# Antibody Fv designs against a Staphylococcus XRE family transcriptional regulator

Target, an XRE family transcriptional regulator from Staphylococcus: MLIQERGLKMTELNNIINSLQSLFESESGYKISKNSGVPYQTVQDLRNGKTKLEDARFRTIIKLYSYYVSLKEH

Starting Fv, numbered sequentially along each chain: VH: QVQLLESGAVLARPGTSVKISCKASGFTVPLLIIHWVKQRPGQGLEWIGGNNLDTGETMYDPKFQGRVTITADTSTSTVFMELSSLRSEDTAVYYCARELVFALDYWGQGTLVTVSS VL: DIQMTQSPSSLSASVGDRVTITCKASQDISYFLSWYQQKPEKAPKSLIYYADLLQDGVPSRFSGSGSGTDYTLTISSLQPEDFATYYCLQFFSTPRTFGGGTKVEIK

Co-folded model of the target and the binder:
């Protein structure tokens, strides 16, 4: 599924990726998994670099970013 | 704590212009994308356009392009919508709404624009 | 432009009923669909994003489902505060387009 078909700009994607990197630095993998609904092993693989954020499933990125925003706005 | 505050109701004559504002506060994430949505009395919701305050990019529904101008002041986190050549069918409530993850998750209170013939 | 056909346009239901509202897109929108609730003289409230993800603070009786062109909002057990008009919105392409709305009324 192509990001261009979903209307996502490269600038917006970079901002999201930077935000998720900040999330991984500030929250434990357990908290992220519990509150985002992303499976723990998936979170840890992204956090430790075994899976690149750019290669994650789009639904995973959406769930993680939604959690990040909830933390920053609460 | 997050808030979208729109400017007050406007009474306007046909053929004139109106400019309404939407001030965003309490949004701490780097992406701020604001959309404008029209609702005529007793009718459904209609998307007008939007502005990405991070990039300056604007988008419009072609039906409104040519009569609507969306601008932003990033220093005050305020988005403006100007509608020109007003007609009676422009009488509506105009909402601003924040886009987050492909949804409009926060909405302003709405601005009533009344065009009296 | 992507047309969103929302049905029914209105329905009558009782407290406790299961309510189903559908939106059909004129082309595949790949889960880029959100649902909103609007009460009279109030701004819409976001319920569901990305087809089936529940917004914070929205009761679990609300759920979304679907894929491709066909999407559904379900209220599992209708409560008195759920009588409102519901809208879908596609976010796949510009212009963004709303469904026509579904008014849910008390029977």
């Amino acid at each position: 599924m192509l990001i261009q078909e979903r209307g996502l700009k490269m600038t917006e994607l970079n901002n999201i990726i930077n935000s998720l990197q900040s999330l991984f630095e500030s929250e434990s993998g357990y908290k992220i998994s519990k509150n985002s609904g992303v499976p723990y092993q998936t979170v840890q693989d992204l956090r430790n670099g075994k899976t690149k954020l750019e290669d994650a499933r789009f639904r995973t990125i959406i769930k993680l970013y939604s959690y990040y925003v909830s933390l920053k706005e609460h | 704590q997050v808030q979208l505050l729109e400017s007050g109701a406007v009474l306007a004559r046909p053929g004139t212009s109106v400019k309404i504002s939407c001030k965003a506060s309490g949004f701490t994430v780097p992406l701020l994308i604001i959309h404008w949505v029209k609702q005529r009395p007793g009718q459904g919701l209609e998307w007008i356009g939007g502005n990405n305050l991070d990039t300056g990019e604007t988008m419009y529904d072609p039906k409104f392009q040519g009569r609507v101008t969306i601008t932003a002041d990033t220093s005050t986190s305020t988005v403006f919508m100007e509608l020109s050549s007003l007609r009676s069918e422009d009488t509506a409530v105009y909402y601003c709404a924040r886009e987050l993850v492909f949804a409009l998750d926060y909405w302003g209170q709405g601005t009533l624009v009344t065009v009296s013939s | 432009d992507i047309q969103m056909t929302q049905s029914p346009s209105s329905l009558s239901a009782s407290v406790g009923d299961r309510v189903t509202i559908t939106c059909k897109a004129s082309q595949d929108i790949s889960y880029f669909l959100s649902w909103y609730q609007q009460k009279p003289e109030k701004a819409p409230k976001s319920l569901i994003y990305y087809a089936d993800l529940l917004q914070d603070g929205v009761p679990s009786r609300f759920s979304g489902s679907g894929s491709g062109t066909d999407y559904t909002l379900t209220i599992s057990s209708l409560q008195p505060e759920d009588f409102a008009t519901y809208y879908c919105l596609q976010f796949f392409s510009t212009p963004r387009t709303f469904g026509g709305g579904t008014k849910v009324e008390i029977k």

All structures and binding outcomes here were predicted by computation, not measured.

## 1. Heavy-chain F27Y

Heavy-chain Phe27, in CDR-H1, only grazed target Glu73. With tyrosine there, the design ranked level with the parent sequence, which was kept. Tyr27 stayed just as peripheral, and its hydroxyl found no target partner.

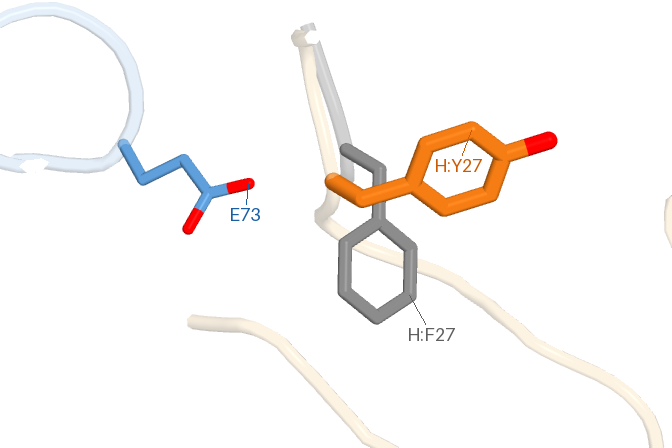
Heavy-chain F27Y beside target Glu73, with the old side chain gray, the new one orange and target residues blue. Throughout, dashed lines are the polar contacts of just the one model drawn; the text follows the consensus of the predictions, so the two can differ.

## 2. Heavy-chain R98K/L100N, light-chain Y49D

In CDR-H3, Arg98 formed a salt bridge with target Glu73, and Leu100 packed against target Tyr65 and Val69. Light-chain framework Tyr49 lay against target Ile62 and hydrogen-bonded to Ser66.

The design was a far poorer predicted binder, with no reliable placement on the target. Lysine preserved the charge, but Asn100 and Asp49 may have put polar groups against nonpolar surface.

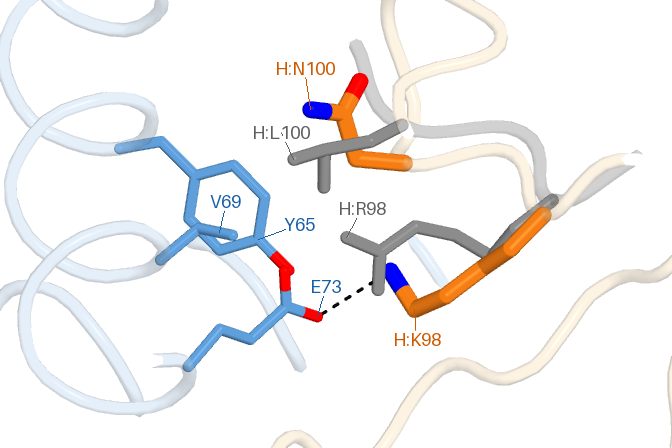
Heavy-chain R98K/L100N with target Tyr65, Val69 and Glu73.

## 3. Heavy-chain V29F/L31Y/F102L

In CDR-H1, Val29 touched target Val69, and Leu31 touched target Glu12 and Asn15. CDR-H3 Phe102 packed against target Leu8, Phe58 and Ile62.

The prediction hardly moved, and the parent sequence stayed. Phe29 spread across target Tyr68, Val69, Lys72 and Glu73, but Tyr31 lost Glu12, Leu102 lost Leu8, and other heavy-chain contacts slipped. Gains and losses may have canceled.

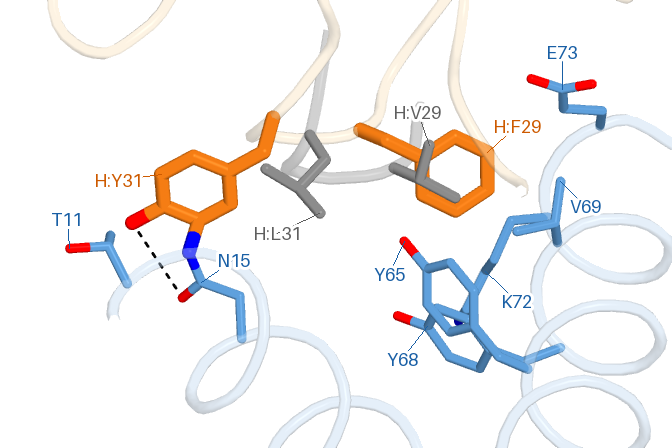
Heavy-chain V29F/L31Y near target Asn15, Tyr68, Val69, Lys72 and Glu73.

## 4. Heavy-chain T55N/V101I, light-chain F32G/F91Y

Heavy-chain Thr55 skimmed target Thr11, while Val101 packed against target Ile62. Light-chain Phe32 rested on target Arg6 and Phe58, and Phe91 brushed Arg6.

This design ranked about even and was not kept. Ile101 additionally reached target Tyr65, Asn55 remained marginal, and Gly32 and Tyr91 made no lasting contact. The extra packing, with a new hydrogen bond from the light-chain Ser30 backbone to target Arg6, perhaps offset the missing ring.

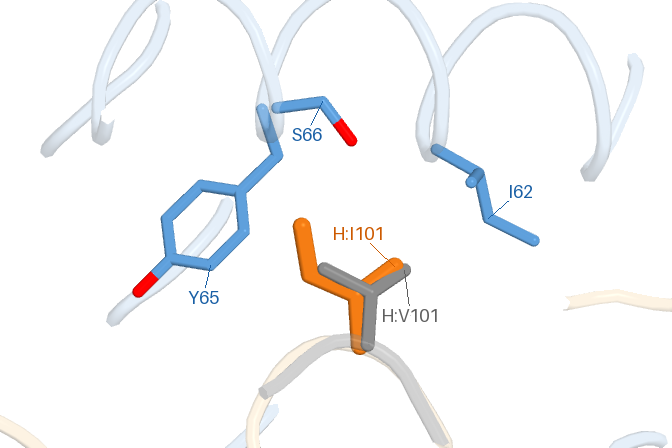
Heavy-chain V101I with target Ile62, Tyr65 and Ser66.

## 5. Heavy-chain R98N, light-chain Y49F/L53Y

Heavy-chain Arg98 paired with target Glu73. Light-chain Tyr49 contacted target Ile62 and Ser66, and CDR-L2 Leu53 leaned on target Lys63.

The mutations were predicted to weaken binding sharply, leaving no dependable model of the complex. A charge and a hydroxyl had been removed and bulk added at position 53, so the cause could not be singled out.

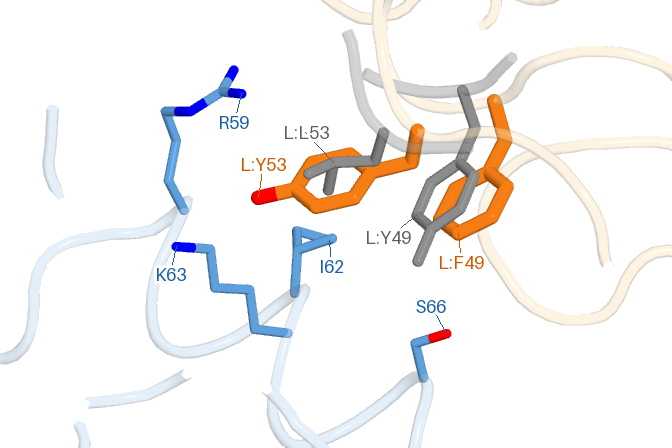
Light-chain Y49F/L53Y with target Arg59, Ile62, Lys63 and Ser66.

## 6. Heavy-chain V101D, light-chain Y50V/L53I

Heavy-chain Val101 and light-chain Tyr50 both packed against target Ile62. Tyr50 also covered target Phe58 and Arg59, while light-chain Leu53 met target Lys63.

The design came out far behind in the prediction, and its docking was uncertain. Burying a carboxylate beside isoleucine is costly, and valine cannot span what a tyrosine ring does. Either could have contributed, as could the altered branching at position 53.

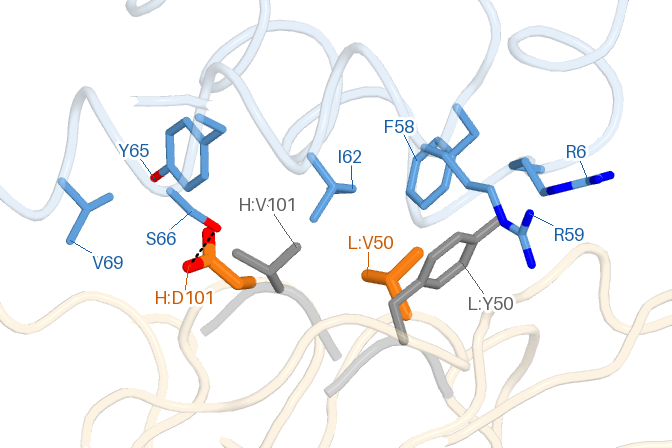
Heavy-chain V101D and light-chain Y50V near target Phe58, Arg59, Ile62 and Tyr65.

## 7. Heavy-chain R98G

This mutation removed the side chain that formed the salt bridge to target Glu73. Predicted binding was essentially unchanged, and the parent sequence was retained.

Gly98 had no stable contact, and some heavy-chain packing loosened. However, the heavy-chain Thr28 backbone bonded to target Glu73, and heavy-chain Asp54 to target Asn15. The salt bridge thus seemed dispensable, making its loss alone an unlikely explanation for designs 2 and 5.

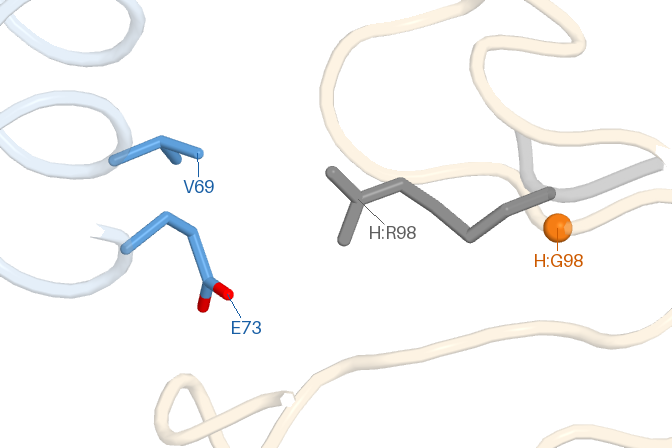
Heavy-chain R98G with target Val69 and Glu73.

## 8. Heavy-chain L31N, light-chain S30D/F32Y

Heavy-chain Leu31 packed against target Glu12 and Asn15. In CDR-L1, Ser30 had no consistent partner, and Phe32 lay against target Arg6 and Phe58.

The design was a better predicted binder and became the parent sequence. Asn31 hydrogen-bonded to target Asn15, Asp30 formed a salt bridge with target Arg6, and Tyr32 kept its packing while hydrogen-bonding to Arg6, including its backbone. Matching polar target residues with polar partners probably helped, though the three mutations shared the credit.

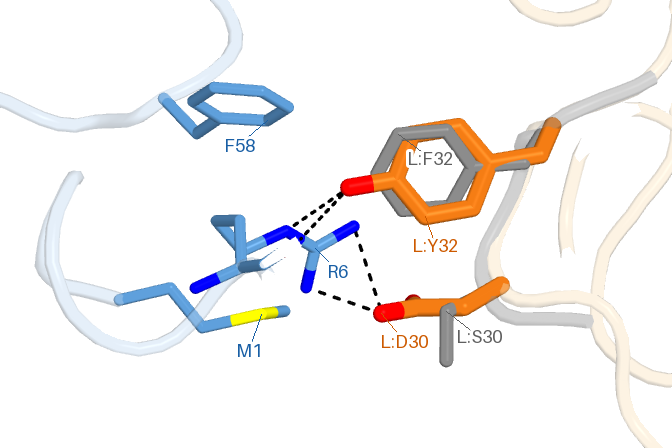
Light-chain S30D/F32Y with target Met1, Arg6 and Phe58.

## 9. Light-chain Y32F

This reversion took the hydroxyl off Tyr32, which had hydrogen-bonded to target Arg6. The ranking held roughly steady, and the parent sequence kept tyrosine. Phe32 still packed against target Arg6 and Phe58 without those bonds, suggesting that design 8 owed more to light-chain Asp30, heavy-chain Asn31 or both.

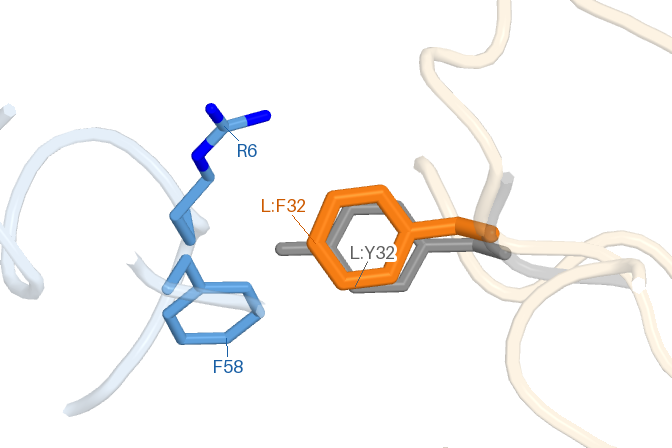
Light-chain Y32F with target Arg6 and Phe58.

## 10. Heavy-chain T28S/R98Y, light-chain Y49G

Heavy-chain Thr28 hydrogen-bonded to the backbone of target Lys72, and Arg98 paired with target Glu73. Light-chain Tyr49 engaged target Ile62 and Ser66.

These mutations were predicted to destabilize the complex severely, and no trustworthy arrangement emerged. Since serine keeps a hydroxyl and Arg98 had appeared dispensable, losing the ring at position 49 was a plausible cause, although crowding by Tyr98 remained possible.

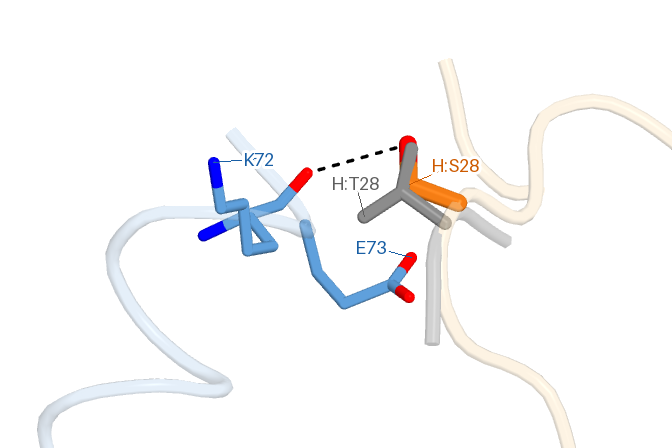
Heavy-chain T28S with target Lys72 and Glu73.

## 11. Heavy-chain T28D

Thr28, which bonded to the backbone of target Lys72, became aspartate. The design ranked alongside the parent sequence and was set aside.

Asp28 made a backbone-to-backbone bond with target Lys72 and a hydrogen bond to target His74, which the backbones of heavy-chain Gln1 and Gly26 also engaged. Bonds to a chain terminus, often mobile and exposed to water, may have been worth little.

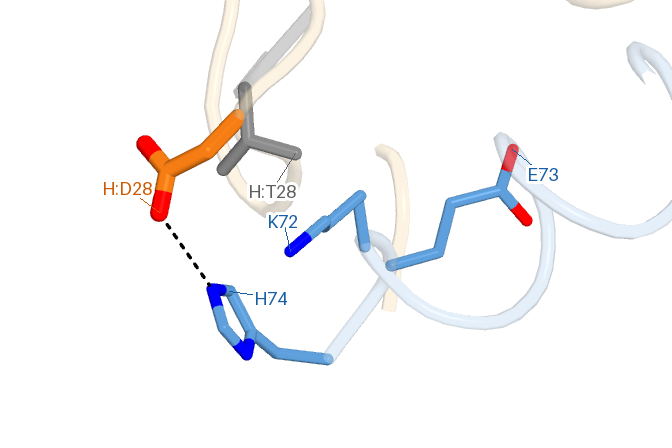
Heavy-chain T28D with target Lys72, Glu73 and His74.

## 12. Heavy-chain V101L

Val101, in CDR-H3, packed only against target Ile62. Leucine was predicted to strengthen binding and was carried forward.

Leu101 reached target Ile62, Tyr65 and Ser66, probably filling the space along that helix more fully. The gain came even though heavy-chain Asn31 lost its bond to target Asn15, heavy-chain Phe102 left target Ile62, and light-chain Tyr32 stopped packing on target Arg6. The isoleucine in design 4 had not reached Ser66, so shape may have mattered as well as size.

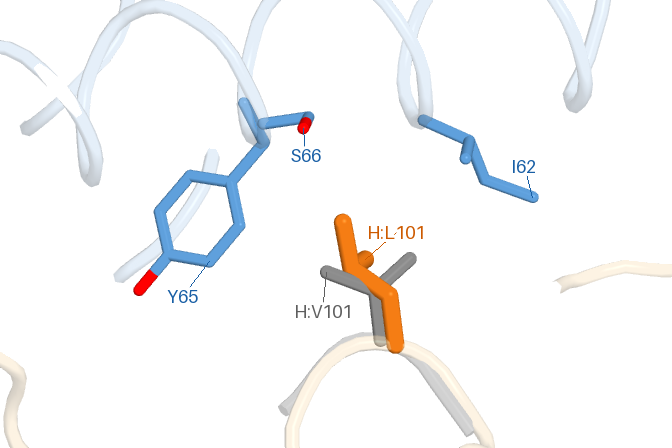
Heavy-chain V101L with target Ile62, Tyr65 and Ser66.

## 13. Heavy-chain G26A/T28D, light-chain Y49F

Heavy-chain Gly26 grazed target Glu73, to which the Thr28 backbone was now bonded. Light-chain Tyr49 still packed against target Ile62 and bonded to Ser66.

The prediction showed no real change, so the parent sequence stood. Ala26 stayed marginal, and Asp28 added a salt bridge to target Lys72. Phe49 lost the hydrogen bond but packed against both target residues, suggesting that its ring could suffice here.

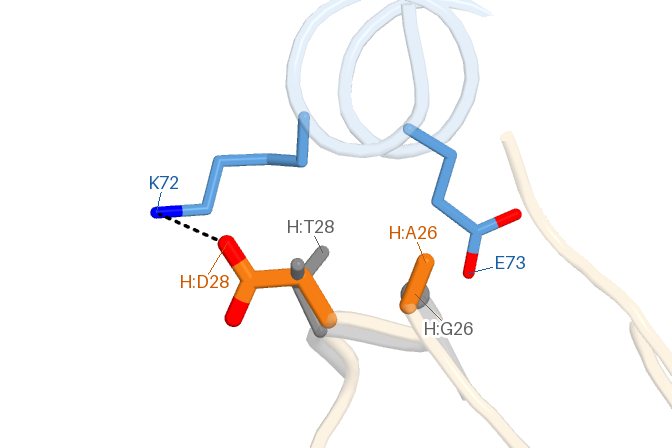
Heavy-chain G26A/T28D with target Lys72 and Glu73.

## 14. Light-chain D30Y/Y49F/L53K

Asp30 formed a salt bridge with target Arg6, Tyr49 contacted target Ile62 and Ser66, and Leu53 packed against target Arg59 and Lys63.

The design ranked far lower and could not be placed with confidence. Because Phe49 had just been tolerated, suspicion fell on the other mutations. Tyr30 gave up an ion pair, and Lys53 put a positive charge where two basic target residues could repel it.

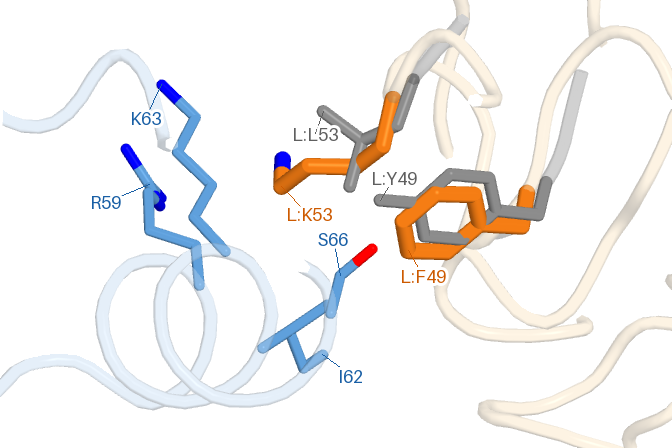
Light-chain Y49F/L53K with target Arg59, Ile62, Lys63 and Ser66.

## 15. Heavy-chain F27Y/T28R/D54N, light-chain D56N

Heavy-chain Phe27 brushed target Glu73, the Thr28 backbone bonded to that glutamate, and Asp54 had no regular contact. Light-chain Asp56 lay just within reach of target Ser70.

The design came out ahead in the prediction, and all four mutations entered the parent sequence. Arg28 kept the backbone bond and added packing against target Lys72 and Glu73, while the other three remained peripheral or out of contact. Arginine's long side chain may have helped, as may the more positive net charge, but neither effect was isolated.

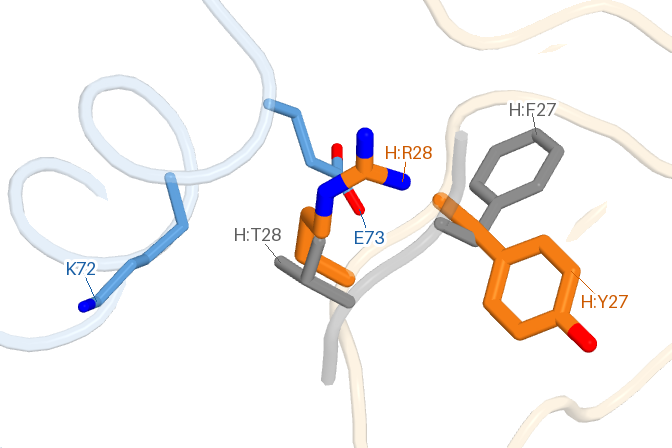
Heavy-chain F27Y/T28R with target Lys72 and Glu73.

## 16. Heavy-chain Y27N, light-chain Y32Q/Y49L

Heavy-chain Tyr27 skimmed target Glu73. Light-chain Tyr32 now bonded to target Lys9 and packed against Phe58, and Tyr49 held target Ile62 and Ser66.

This was a poorer predicted binder. Asn27 remained marginal, Gln32 only brushed target Arg6, and Leu49 scarcely reached its former partners. Glycine at position 32 had been tolerated in design 4, so lost packing at position 49 seemed the likelier cause.

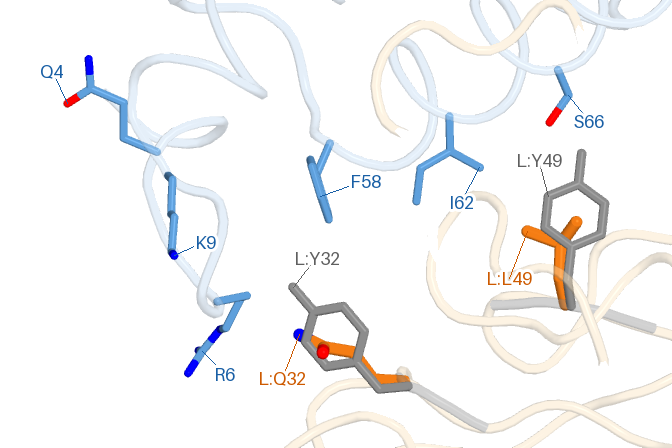
Light-chain Y32Q/Y49L near target Arg6, Lys9, Phe58, Ile62 and Ser66.

## 17. Light-chain Y50L/L53F/T94N

Tyr50 spanned target Phe58, Arg59 and Ile62, and Leu53 rested on target Lys63. Thr94, in CDR-L3, made no persistent contact.

The mutations were predicted to weaken binding greatly. Leu50 retained only target Phe58, Phe53 shifted to target Arg59 and Ile62, and Asn94 stayed clear. Heavy-chain Phe102 and light-chain Tyr32 both left target Phe58, suggesting that reshaping CDR-L2 had disturbed the surrounding fit.

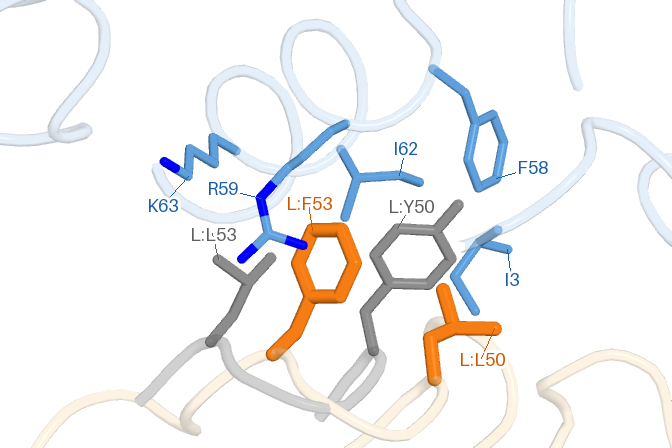
Light-chain Y50L/L53F near target Phe58, Arg59, Ile62 and Lys63.

## 18. Heavy-chain G26K

Gly26 sat at the fringe of the interface, grazing target Glu73. Lysine left the ranking about where it was and was not adopted. It formed no salt bridge with the glutamate, presumably because it pointed toward solvent.

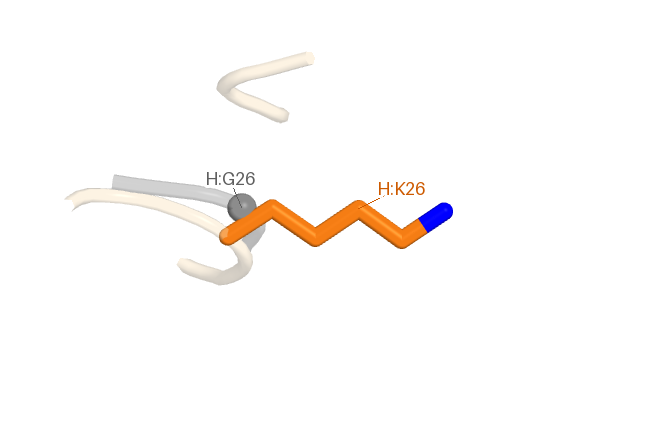
Close-up of heavy-chain G26K, with no target residue near enough to be drawn.

## The final design and what the target favors

Design 15 was the best overall and a far better predicted binder than the start, with a confidently modelled interface. It carried heavy-chain F27Y/T28R/L31N/D54N/V101L and light-chain S30D/F32Y/D56N.

Final sequence: VH: QVQLLESGAVLARPGTSVKISCKASGYRVPNLIIHWVKQRPGQGLEWIGGNNLNTGETMYDPKFQGRVTITADTSTSTVFMELSSLRSEDTAVYYCARELLFALDYWGQGTLVTVSS VL: DIQMTQSPSSLSASVGDRVTITCKASQDIDYYLSWYQQKPEKAPKSLIYYADLLQNGVPSRFSGSGSGTDYTLTISSLQPEDFATYYCLQFFSTPRTFGGGTKVEIK

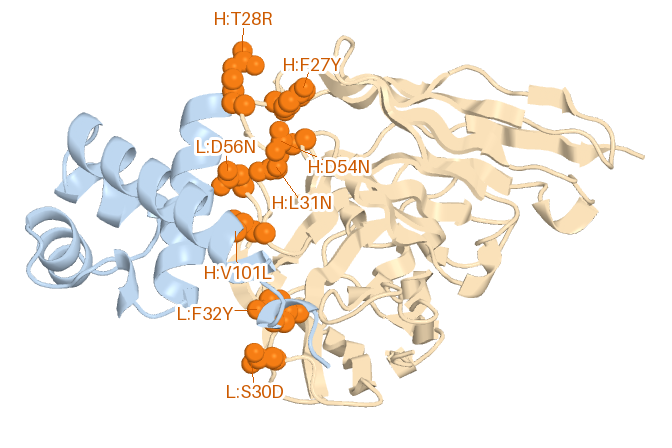
The final complex, with the target pale blue, the binder pale orange and side chains that differ from the start as orange spheres.

The predictions favored close nonpolar packing along the helical target surface from Phe58 to Val69. Heavy-chain Leu101, against target Ile62, Tyr65 and Ser66, was the only mutation to give a gain by itself. Beside it, heavy-chain Val29 and Leu100 covered target Val69, and Phe102 met target Phe58.

On the light chain, the predictions favored aromatic rings at positions 49 and 50 around target Ile62, and leucine at 53 against target Lys63, with Asp52 pairing with target Arg59. Every design that removed either ring or replaced Leu53 ranked lower, although all carried other mutations too.

The edges were more permissive. Heavy-chain Arg28 against target Lys72 and Glu73 arrived with a predicted gain, as did light-chain Asp30 and heavy-chain Asn31, though their polar contacts were absent from the final model. Heavy-chain Arg98 and the light-chain Tyr32 hydroxyl could each be removed with little effect.

The predictions argued against carboxylates beside target Ile62, positive charge facing target Arg59 and Lys63, and smaller side chains in place of the central rings. Extra hydrogen bonds at the target's C-terminus brought no clear predicted benefit.